Mutating a minibinder against a SnoaL-like protein

The target is a SnoaL-like domain-containing protein from Clonostachys.

Target sequence: MSGLRDQLLQTANDVIARVNSITSAEVWKIGRTADATHTIFPSSLGIPPSMDNDTLGKILFDVVEKTPNWAVRQMDGATPIIDVEQRLIVLRLFASGDTEFGPFNMQYILNLKTTDDGKLVKESWEFLDSHQSLKTSGRA

Starting binder sequence: SLREEFNRTRDEFREAMKKSGKNDPIVFLHFRMLDVIAKEEEITEEQVEFARNTYEQYKDYLA

Co-folded model of the target and the binder:
């Protein structure tokens, strides 16, 4: 178990490093299976589920490209939560940067489900800190 | 055309963001998704509907 836990921790840290070095749409595909999927929650945001690697990579790169000083770090005091038996990694994250519309700050939770050897992400999903009280709550 | 319909909604959304001065990260994400779609060779009816639903979701916030 310690070997697989260490691998899952390495995969977690690699994901955090990778999101901080998005230099092209292809970078986010690194460390994922070819058929990996990603879903952005809550579903009331209306974002289509189960995005493939190409779609996710283009969106993330576009966001990063339009966000000078883009940075992602773990929330204060957070470390990866790892369930070895389930091959599940839970990251508690904080994204920040600047946009043409002003400062950008967002907490979110990113969940990664890996292959059996813990090396590749085969499914991921995230919950964003949406402004639920404004216009996103109850809409889907 | 579908592209003209899509772009009309996207441009309205961008203008609403500029005029409101509001900077919610989720709204920003949705808008960036529209700009990514705008680069596609073909625009589908589903993508036009996505743009309309996305703008409708936030237009009151941005007003």
């Amino acid at each position: 178990m310690s070997g697989l836990r260490d691998q899952l921790l390495q995969t977690a840290n690699d994901v955090i490093a990778r999101v901080n070095s998005i230099t092209s749409a292809e970078v986010w595909k690194i460390g994922r299976t070819a058929d990996a999927t990603h879903t952005i929650f809550p579903s009331s945001l209306g974002i289509p589920p189960s995005m493939d690697n190409d779609t996710l990579g283009k969106i993330l790169f576009d966001v990063v490209e339009k966000t000078p000083n883009w940075a992602v770090r773990q929330m204060d005091g957070a470390t990866p939560i790892i369930d070895v038996e389930q091959r599940l990694i839970v990251l508690r994250l904080f994204a920040s940067g600047d946009t043409e519309f002003g400062p950008f700050n967002m907490q979110y939770i990113l969940n990664l489900k890996t292959t059996d050897d813990g090396k590749l992400v085969k499914e991921s999903w995230e919950f964003l800190d949406s402004h639920q009280s404004l216009k996103t709550s109850g809409r889907a | 055309s579908l592209r003209e319909e899509f772009n009309r909604t996207r441009d309205e959304f961008r203008e609403a963001m500029k005029k409101s001065g509001k900077n919610d990260p989720i709204v920003f994400l949705h808008f960036r998704m529209l700009d990514v779609i705008a680069k596609e060779e073909e625009i589908t009816e589903e993508q036009v509907e996505f743009a309309r639903n996305t703008y409708e979701q936030y237009k009151d916030y941005l007003a």

All structures and binding effects described here are computed predictions, and none has been measured.

The first step makes F28Y in the binder's second helix, and the variant ranks level with the starting design. Phe28 lies against the target's Lys66, Thr99 and Phe101. Tyrosine keeps the ring beside Thr99 and Phe101 and adds hydrogen bonds to Thr67 and the backbone of Lys66. Such bonds may only repay the cost of taking a hydroxyl out of water. The starting design remains the template, the best design so far and the one that receives the next mutation.

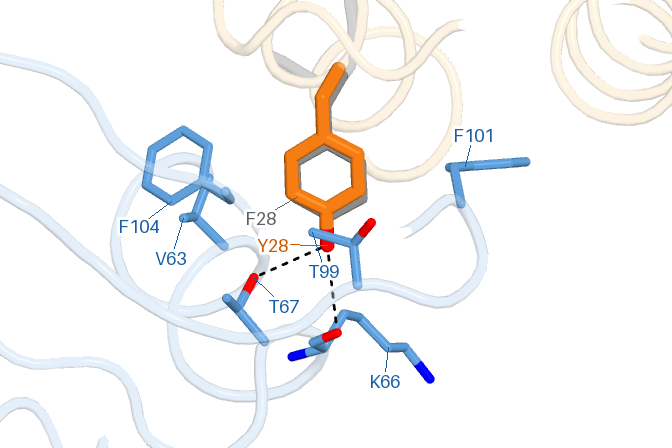
F28Y, with the old side chain in gray, the new one in orange and target residues, including Lys66, Thr67, Thr99 and Phe101, in blue. Dashes in these pictures mark polar contacts in a single prediction; a bond that most other predictions lack is treated as absent in the text.

Next comes V36L, further along the same helix, which is predicted to bind worse. Val36 sits against Lys58, Ile59 and Asp62 on a target helix, and leucine retains Ile59 and Asp62 but loses Lys58. The binder's Lys39 also gives up its salt bridge with the target's Asp62, and its Phe50 leaves the target's Pro48. The longer side chain may fit poorly where the helices meet, so valine stays.

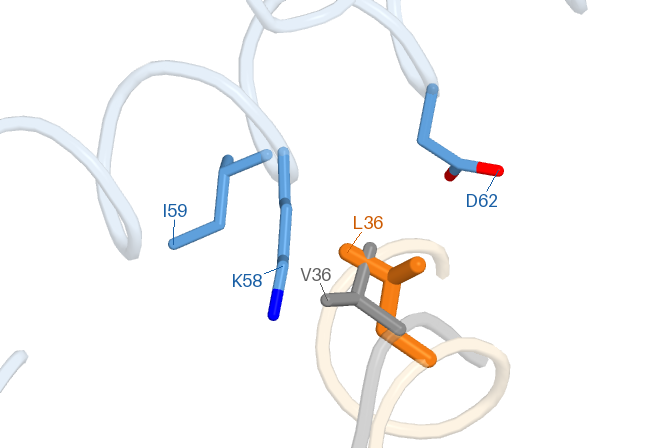
V36L beside the target's Lys58, Ile59 and Asp62.

With F31L, also in the second helix, the design ranks far higher. Phe31 has no consistent contact with the template's target surface, whereas leucine rests against the target's Phe101. A smaller, flexible hydrophobic group may settle more easily beside that ring. The contact is an incomplete explanation, however, since Phe31 also reaches Phe101 in both earlier variants without lifting their rank. This variant becomes the template.

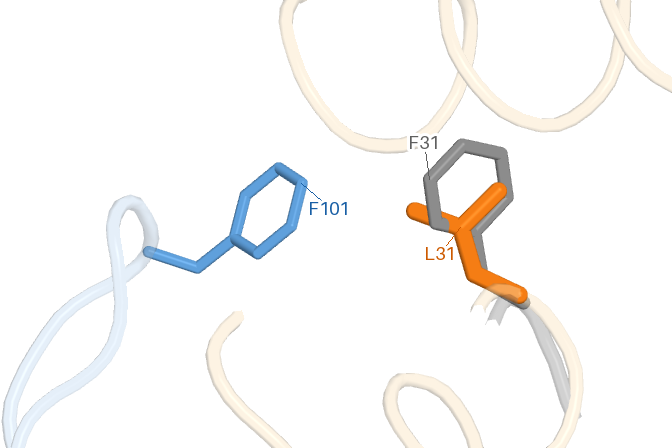
F31L next to the target's Phe101.

Pairing F28L with R32S gives a design predicted to bind far worse. Leucine at 28 still meets the target's Thr99 and Phe101 but no longer Lys66. Arg32 lies along the target's Asp62, Val63 and Lys66 and forms a salt bridge with Asp62, while serine offers only a hydrogen bond to that aspartate. Both mutations shrink the contact surface, and either could be responsible. Neither is kept.

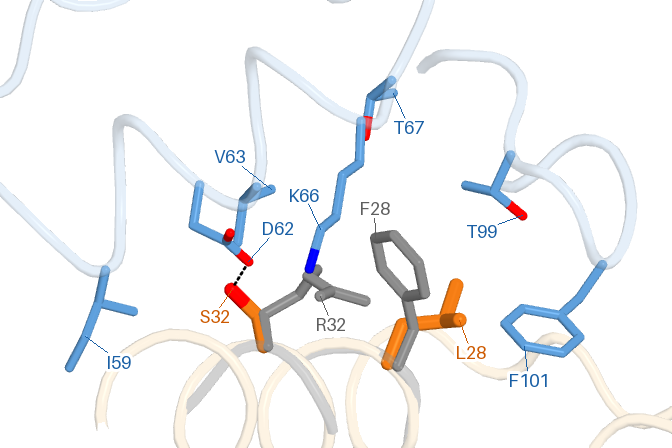
F28L and R32S with the target's Asp62, Val63, Lys66, Thr99 and Phe101.

The following step combines F28L with V36L, and it ranks far lower than the template. No reliable complex emerges, so the new contacts cannot be read. The pair disturbs both the ring beside the target's Lys66, Thr99 and Phe101 and the valine beside its Lys58, Ile59 and Asp62. V36L was already unfavorable alone, but each mutation's share here is unknown. The template is unchanged.

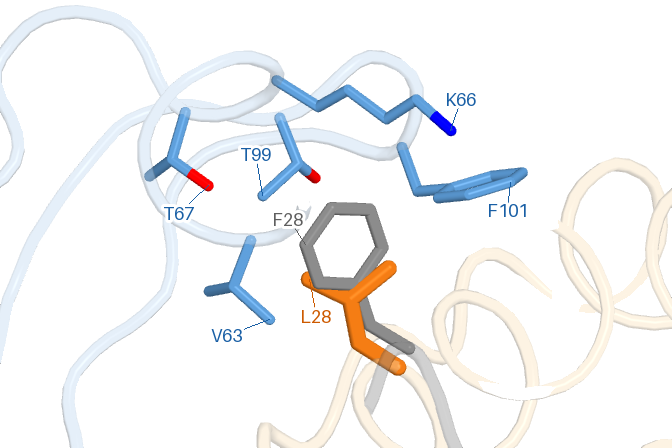
F28L, with the target's Lys66, Thr99 and Phe101 among the residues drawn.

F28N on its own is predicted to bind far worse. Asparagine keeps the contact with the target's Phe101 but loses Lys66 and Thr99, and the salt bridge from the binder's Glu40 to the target's Lys58 disappears. New salt bridges from the binder's Arg14 and Arg32 to the target's Glu100 do not compensate. Together with the tyrosine and leucine variants, this suggests that position 28 needs the broad face of an aromatic ring. Phe28 stays.

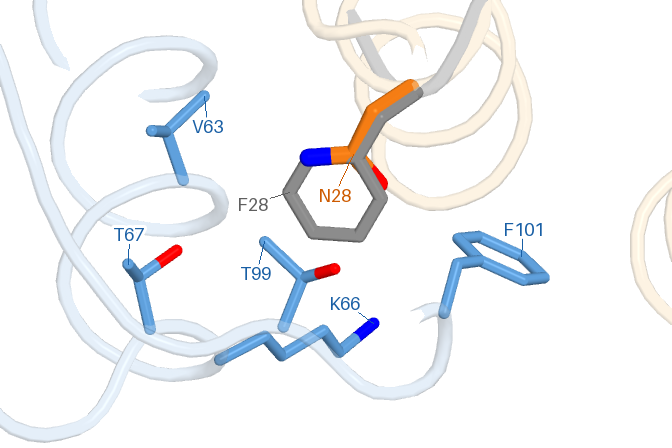
F28N near the target's Lys66, Thr99 and Phe101.

Changing the loop after the second helix with E40L sends the design far lower in rank. The binder's Glu40 forms a salt bridge with the target's Lys58, which an uncharged leucine cannot do. The variant's placement on the target is too uncertain to interpret, so the missing charge pair is a plausible cause rather than a demonstrated one. The glutamate is retained.

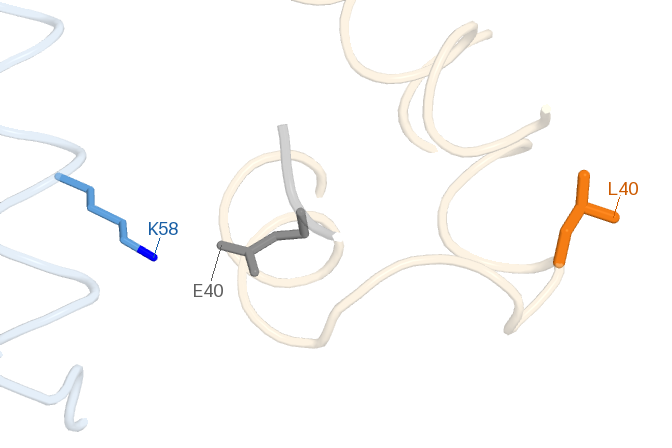
E40L beside the target's Lys58, with the variant laid onto the earlier design's pose.

The next step makes R14Y in the first helix and H30K in the second, and the pair is predicted to bind better. Arg14 has no lasting target contact in the template, while tyrosine hydrogen-bonds to Glu100 and lies against both Glu100 and Phe101 in a target loop. Lysine at 30 preserves histidine's hydrogen bond to the backbone of the target's Leu45 and its contact with Ile47, and also leans on Leu45. Each new residue joins a polar tip to a nonpolar body, which seems to suit these mixed surfaces. The gain cannot be assigned to either alone, and both enter the template.

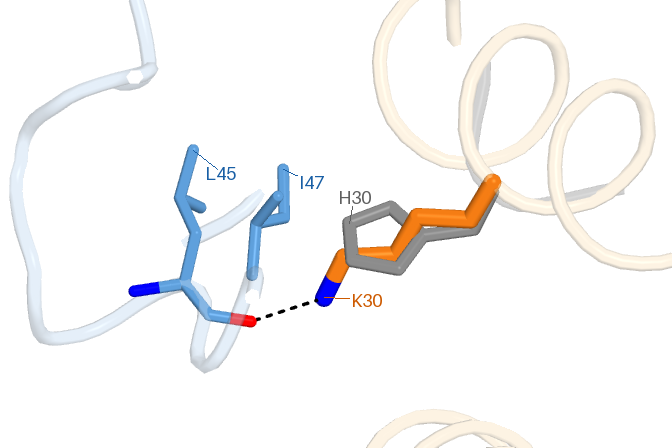
H30K with the target's Leu45 and Ile47.

Trying F28Y on this new template leaves the rank essentially unchanged. Tyrosine again hydrogen-bonds to the target's Thr67 and the backbone of Lys66, and like phenylalanine it meets Thr99, Phe101 and now Phe104. Seeing the same result in two backgrounds suggests that the ring matters and the hydroxyl is optional. The template keeps Phe28.

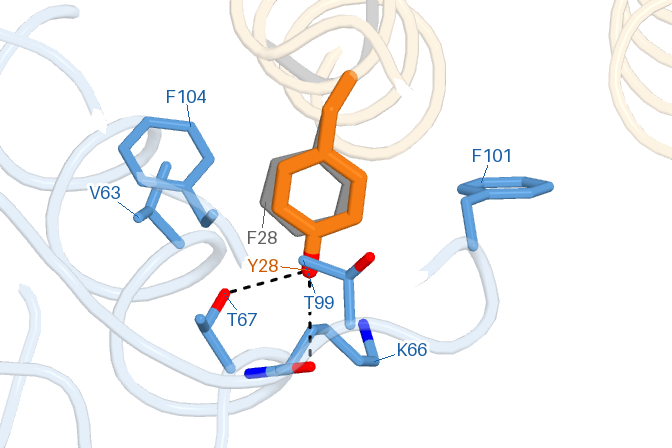
F28Y among the target's Lys66, Thr67, Thr99, Phe101 and Phe104.

K22L, in the loop between the first two helices, is predicted to bind about as well as the template. Lys22 only grazes the target's Phe101, and leucine brushes Phe101, Thr136 and Ser137 just as lightly. A hydrophobic side chain probably gains little at the rim, where it is hardly buried. The mutation is not carried forward.

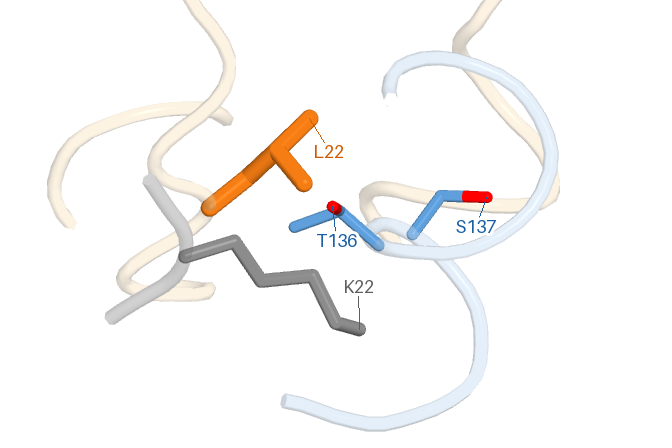
K22L near the target's Thr136 and Ser137.

When P25A accompanies F28Y, the design ranks neither higher nor lower. Pro25, at the start of the second helix, contacts Phe104 and Met106 on a target strand, and alanine reaches the same residues. Tyr28 repeats its hydrogen bonds to the target's Thr67 and Lys66 backbone. Because F28Y alone is neutral on this template, position 25 appears to accept either small nonpolar residue. The template stays as it is.

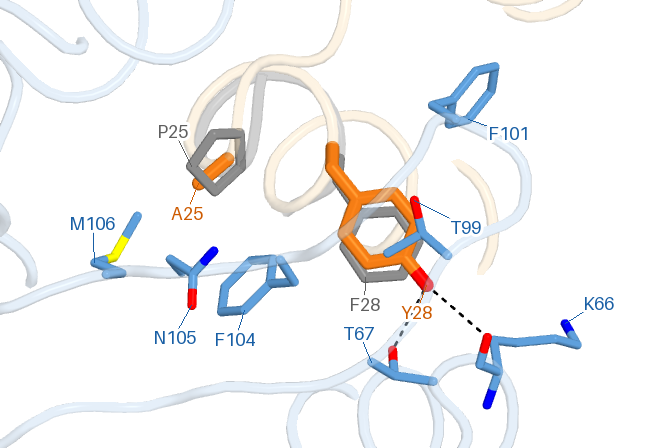
P25A and F28Y with the target's Lys66, Thr67, Phe101, Phe104 and Met106.

L31Y makes no appreciable difference to predicted binding. Leu31 touches the target's Phe101, whereas tyrosine finds no regular partner on the target. Losing that contact at no evident cost is another reason to doubt that it alone produced the large gain from F31L. The contacts do not explain the preferences at this position, and leucine remains.

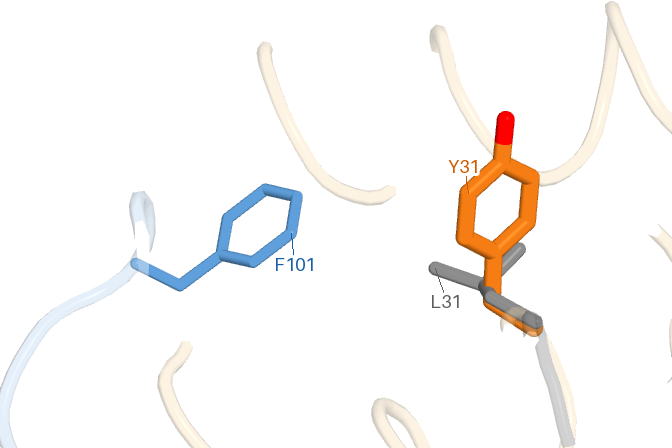
L31Y beside the target's Phe101.

The design carrying I26V in the second helix and Y58W in the third ranks lower. Ile26 reaches the target's Leu45, Met106, Leu128 and Ser133, while the shorter valine meets only Leu45 and Ser130. The binder's Tyr58 hydrogen-bonds to the target's Ser133, and tryptophan touches that serine without the bond. Poorer filling of a hydrophobic patch, the lost hydrogen bond or both could account for the drop. Both mutations are discarded.

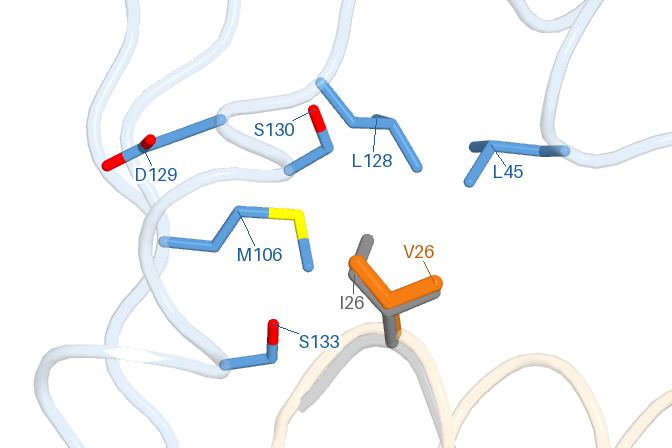
I26V with the target's Leu45, Met106, Leu128, Ser130 and Ser133.

Y14Q together with L29A is predicted to bind far worse, and the modelled complex is too uncertain to yield contacts. Glutamine removes the ring that lies against the target's Glu100 and Phe101. In the second helix, alanine shortens Leu29, which lightly touches the target's Ile40, Ile59, Val63 and Leu128. Even a loosely fitting leucine may help keep water off such a nonpolar surface, but the two effects cannot be separated. The template keeps both residues.

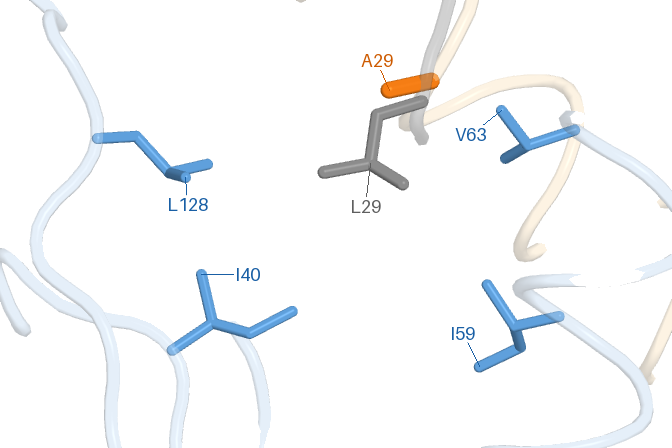
L29A facing the target's Ile40, Ile59, Val63 and Leu128, with the variant laid onto the earlier design's pose.

F6H, early in the first helix, ranks higher. Neither phenylalanine nor histidine maintains contact with the target here. Elsewhere, the binder's Asp24 gains a hydrogen bond to the backbone of the target's Ser133, and its Val36 regains contact with the target's Asp62. A subtle shift in how the binder's helices sit is possible, though no direct contact explains the gain. His6 joins the template.

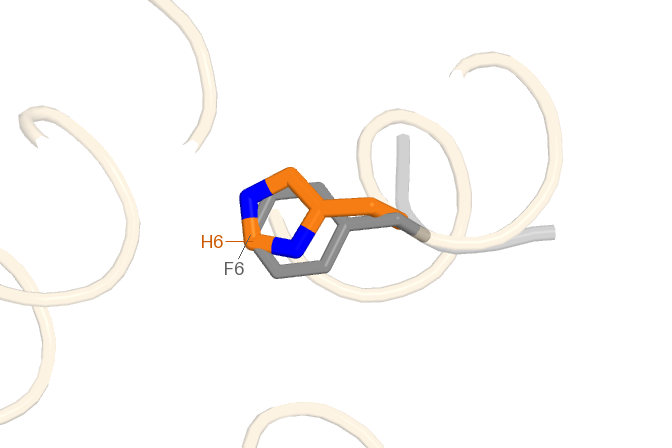
F6H, with no target residue close enough to be drawn.

Making M33W and V36K in the second helix gives a far lower rank. Met33 contacts the target's Ile47 and Ile59, and tryptophan extends this to Pro48, Met51 and Thr55. Lysine at 36 meets the target's Thr55 and Ile59 but loses Lys58 and Asp62, and the salt bridge between the binder's Glu40 and the target's Lys58 breaks. The bulky ring may crowd the interface, or the added positive charge may be unwelcome near Lys58. Touching more of the target is no guarantee of a better design, and the pair is dropped.

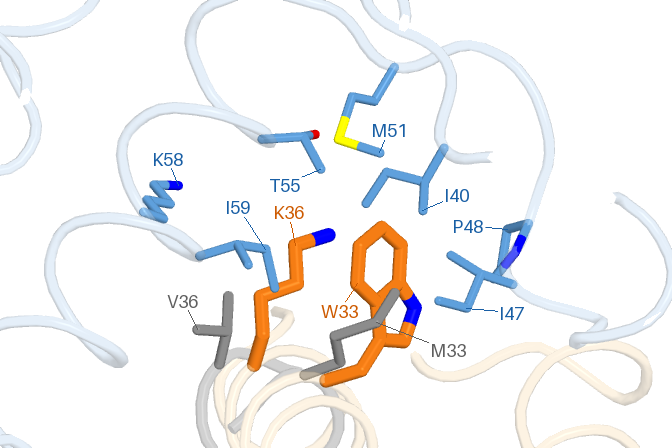
M33W and V36K with the target's Ile47, Pro48, Met51, Thr55, Lys58 and Ile59.

N23Q in the first loop, combined with Y61H in the third helix, is predicted to bind worse. Asn23 hydrogen-bonds to the backbone of the target's Pro103. The longer glutamine bonds to Thr99 instead, while staying against Phe101 and Gly102. Tyr61 hydrogen-bonds to the target's Thr136 and rests on Thr136 and Ser137, but histidine merely skims Ser133 and Arg139. Either change in reach could be the cause, and neither mutation is adopted.

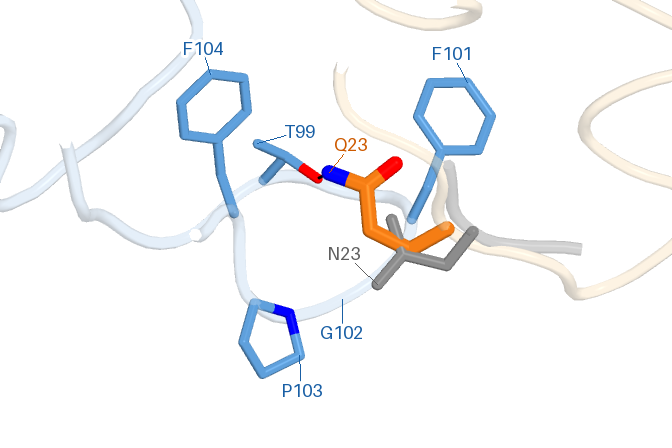
N23Q beside the target's Thr99, Phe101, Gly102 and Pro103.

The best design overall carries F6H, R14Y, H30K and F31L. It is predicted to bind far better than the starting design, with a confidently modelled interface.

Final binder sequence: SLREEHNRTRDEFYEAMKKSGKNDPIVFLKLRMLDVIAKEEEITEEQVEFARNTYEQYKDYLA

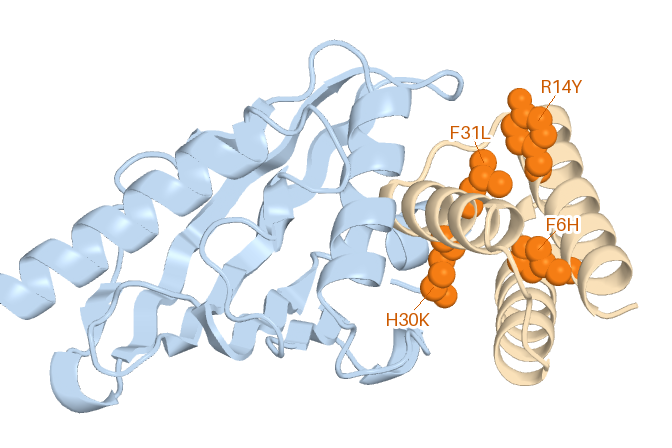
The final complex, with the target in pale blue, the binder in pale orange and the side chains that differ from the start as orange spheres.

Against this target, the predictions favor nonpolar and aromatic side chains around its Phe101, supplied by the binder's Tyr14, Met17, Phe28 and Leu31. The clearest preference is for a ring at 28, either phenylalanine or tyrosine. Leucine outranks phenylalanine at 31, although tyrosine later does about as well, and histidine is preferred to phenylalanine at 6, away from the interface.

Along the target helix bearing Lys58 and Asp62, the predictions favor a compact valine at binder position 36 and complementary charges: Glu40 opposite Lys58, and Arg32 and Lys39 opposite Asp62. The binder's Ile26, Leu29, Lys30 and Met33 cover the hydrophobic surface that includes the target's Leu45, Ile47, Ile59 and Leu128, while its Asn23 and Tyr61 add hydrogen bonds at the edges. Support for these residues comes from modelled contacts or paired mutations, so their individual importance is less certain.

The predictions argue against losing the ring at 28, lengthening the side chain at 36 or replacing the acid at 40 with a hydrophobic residue. They show no reward for an extra hydroxyl at 28 or a leucine on the rim at 22.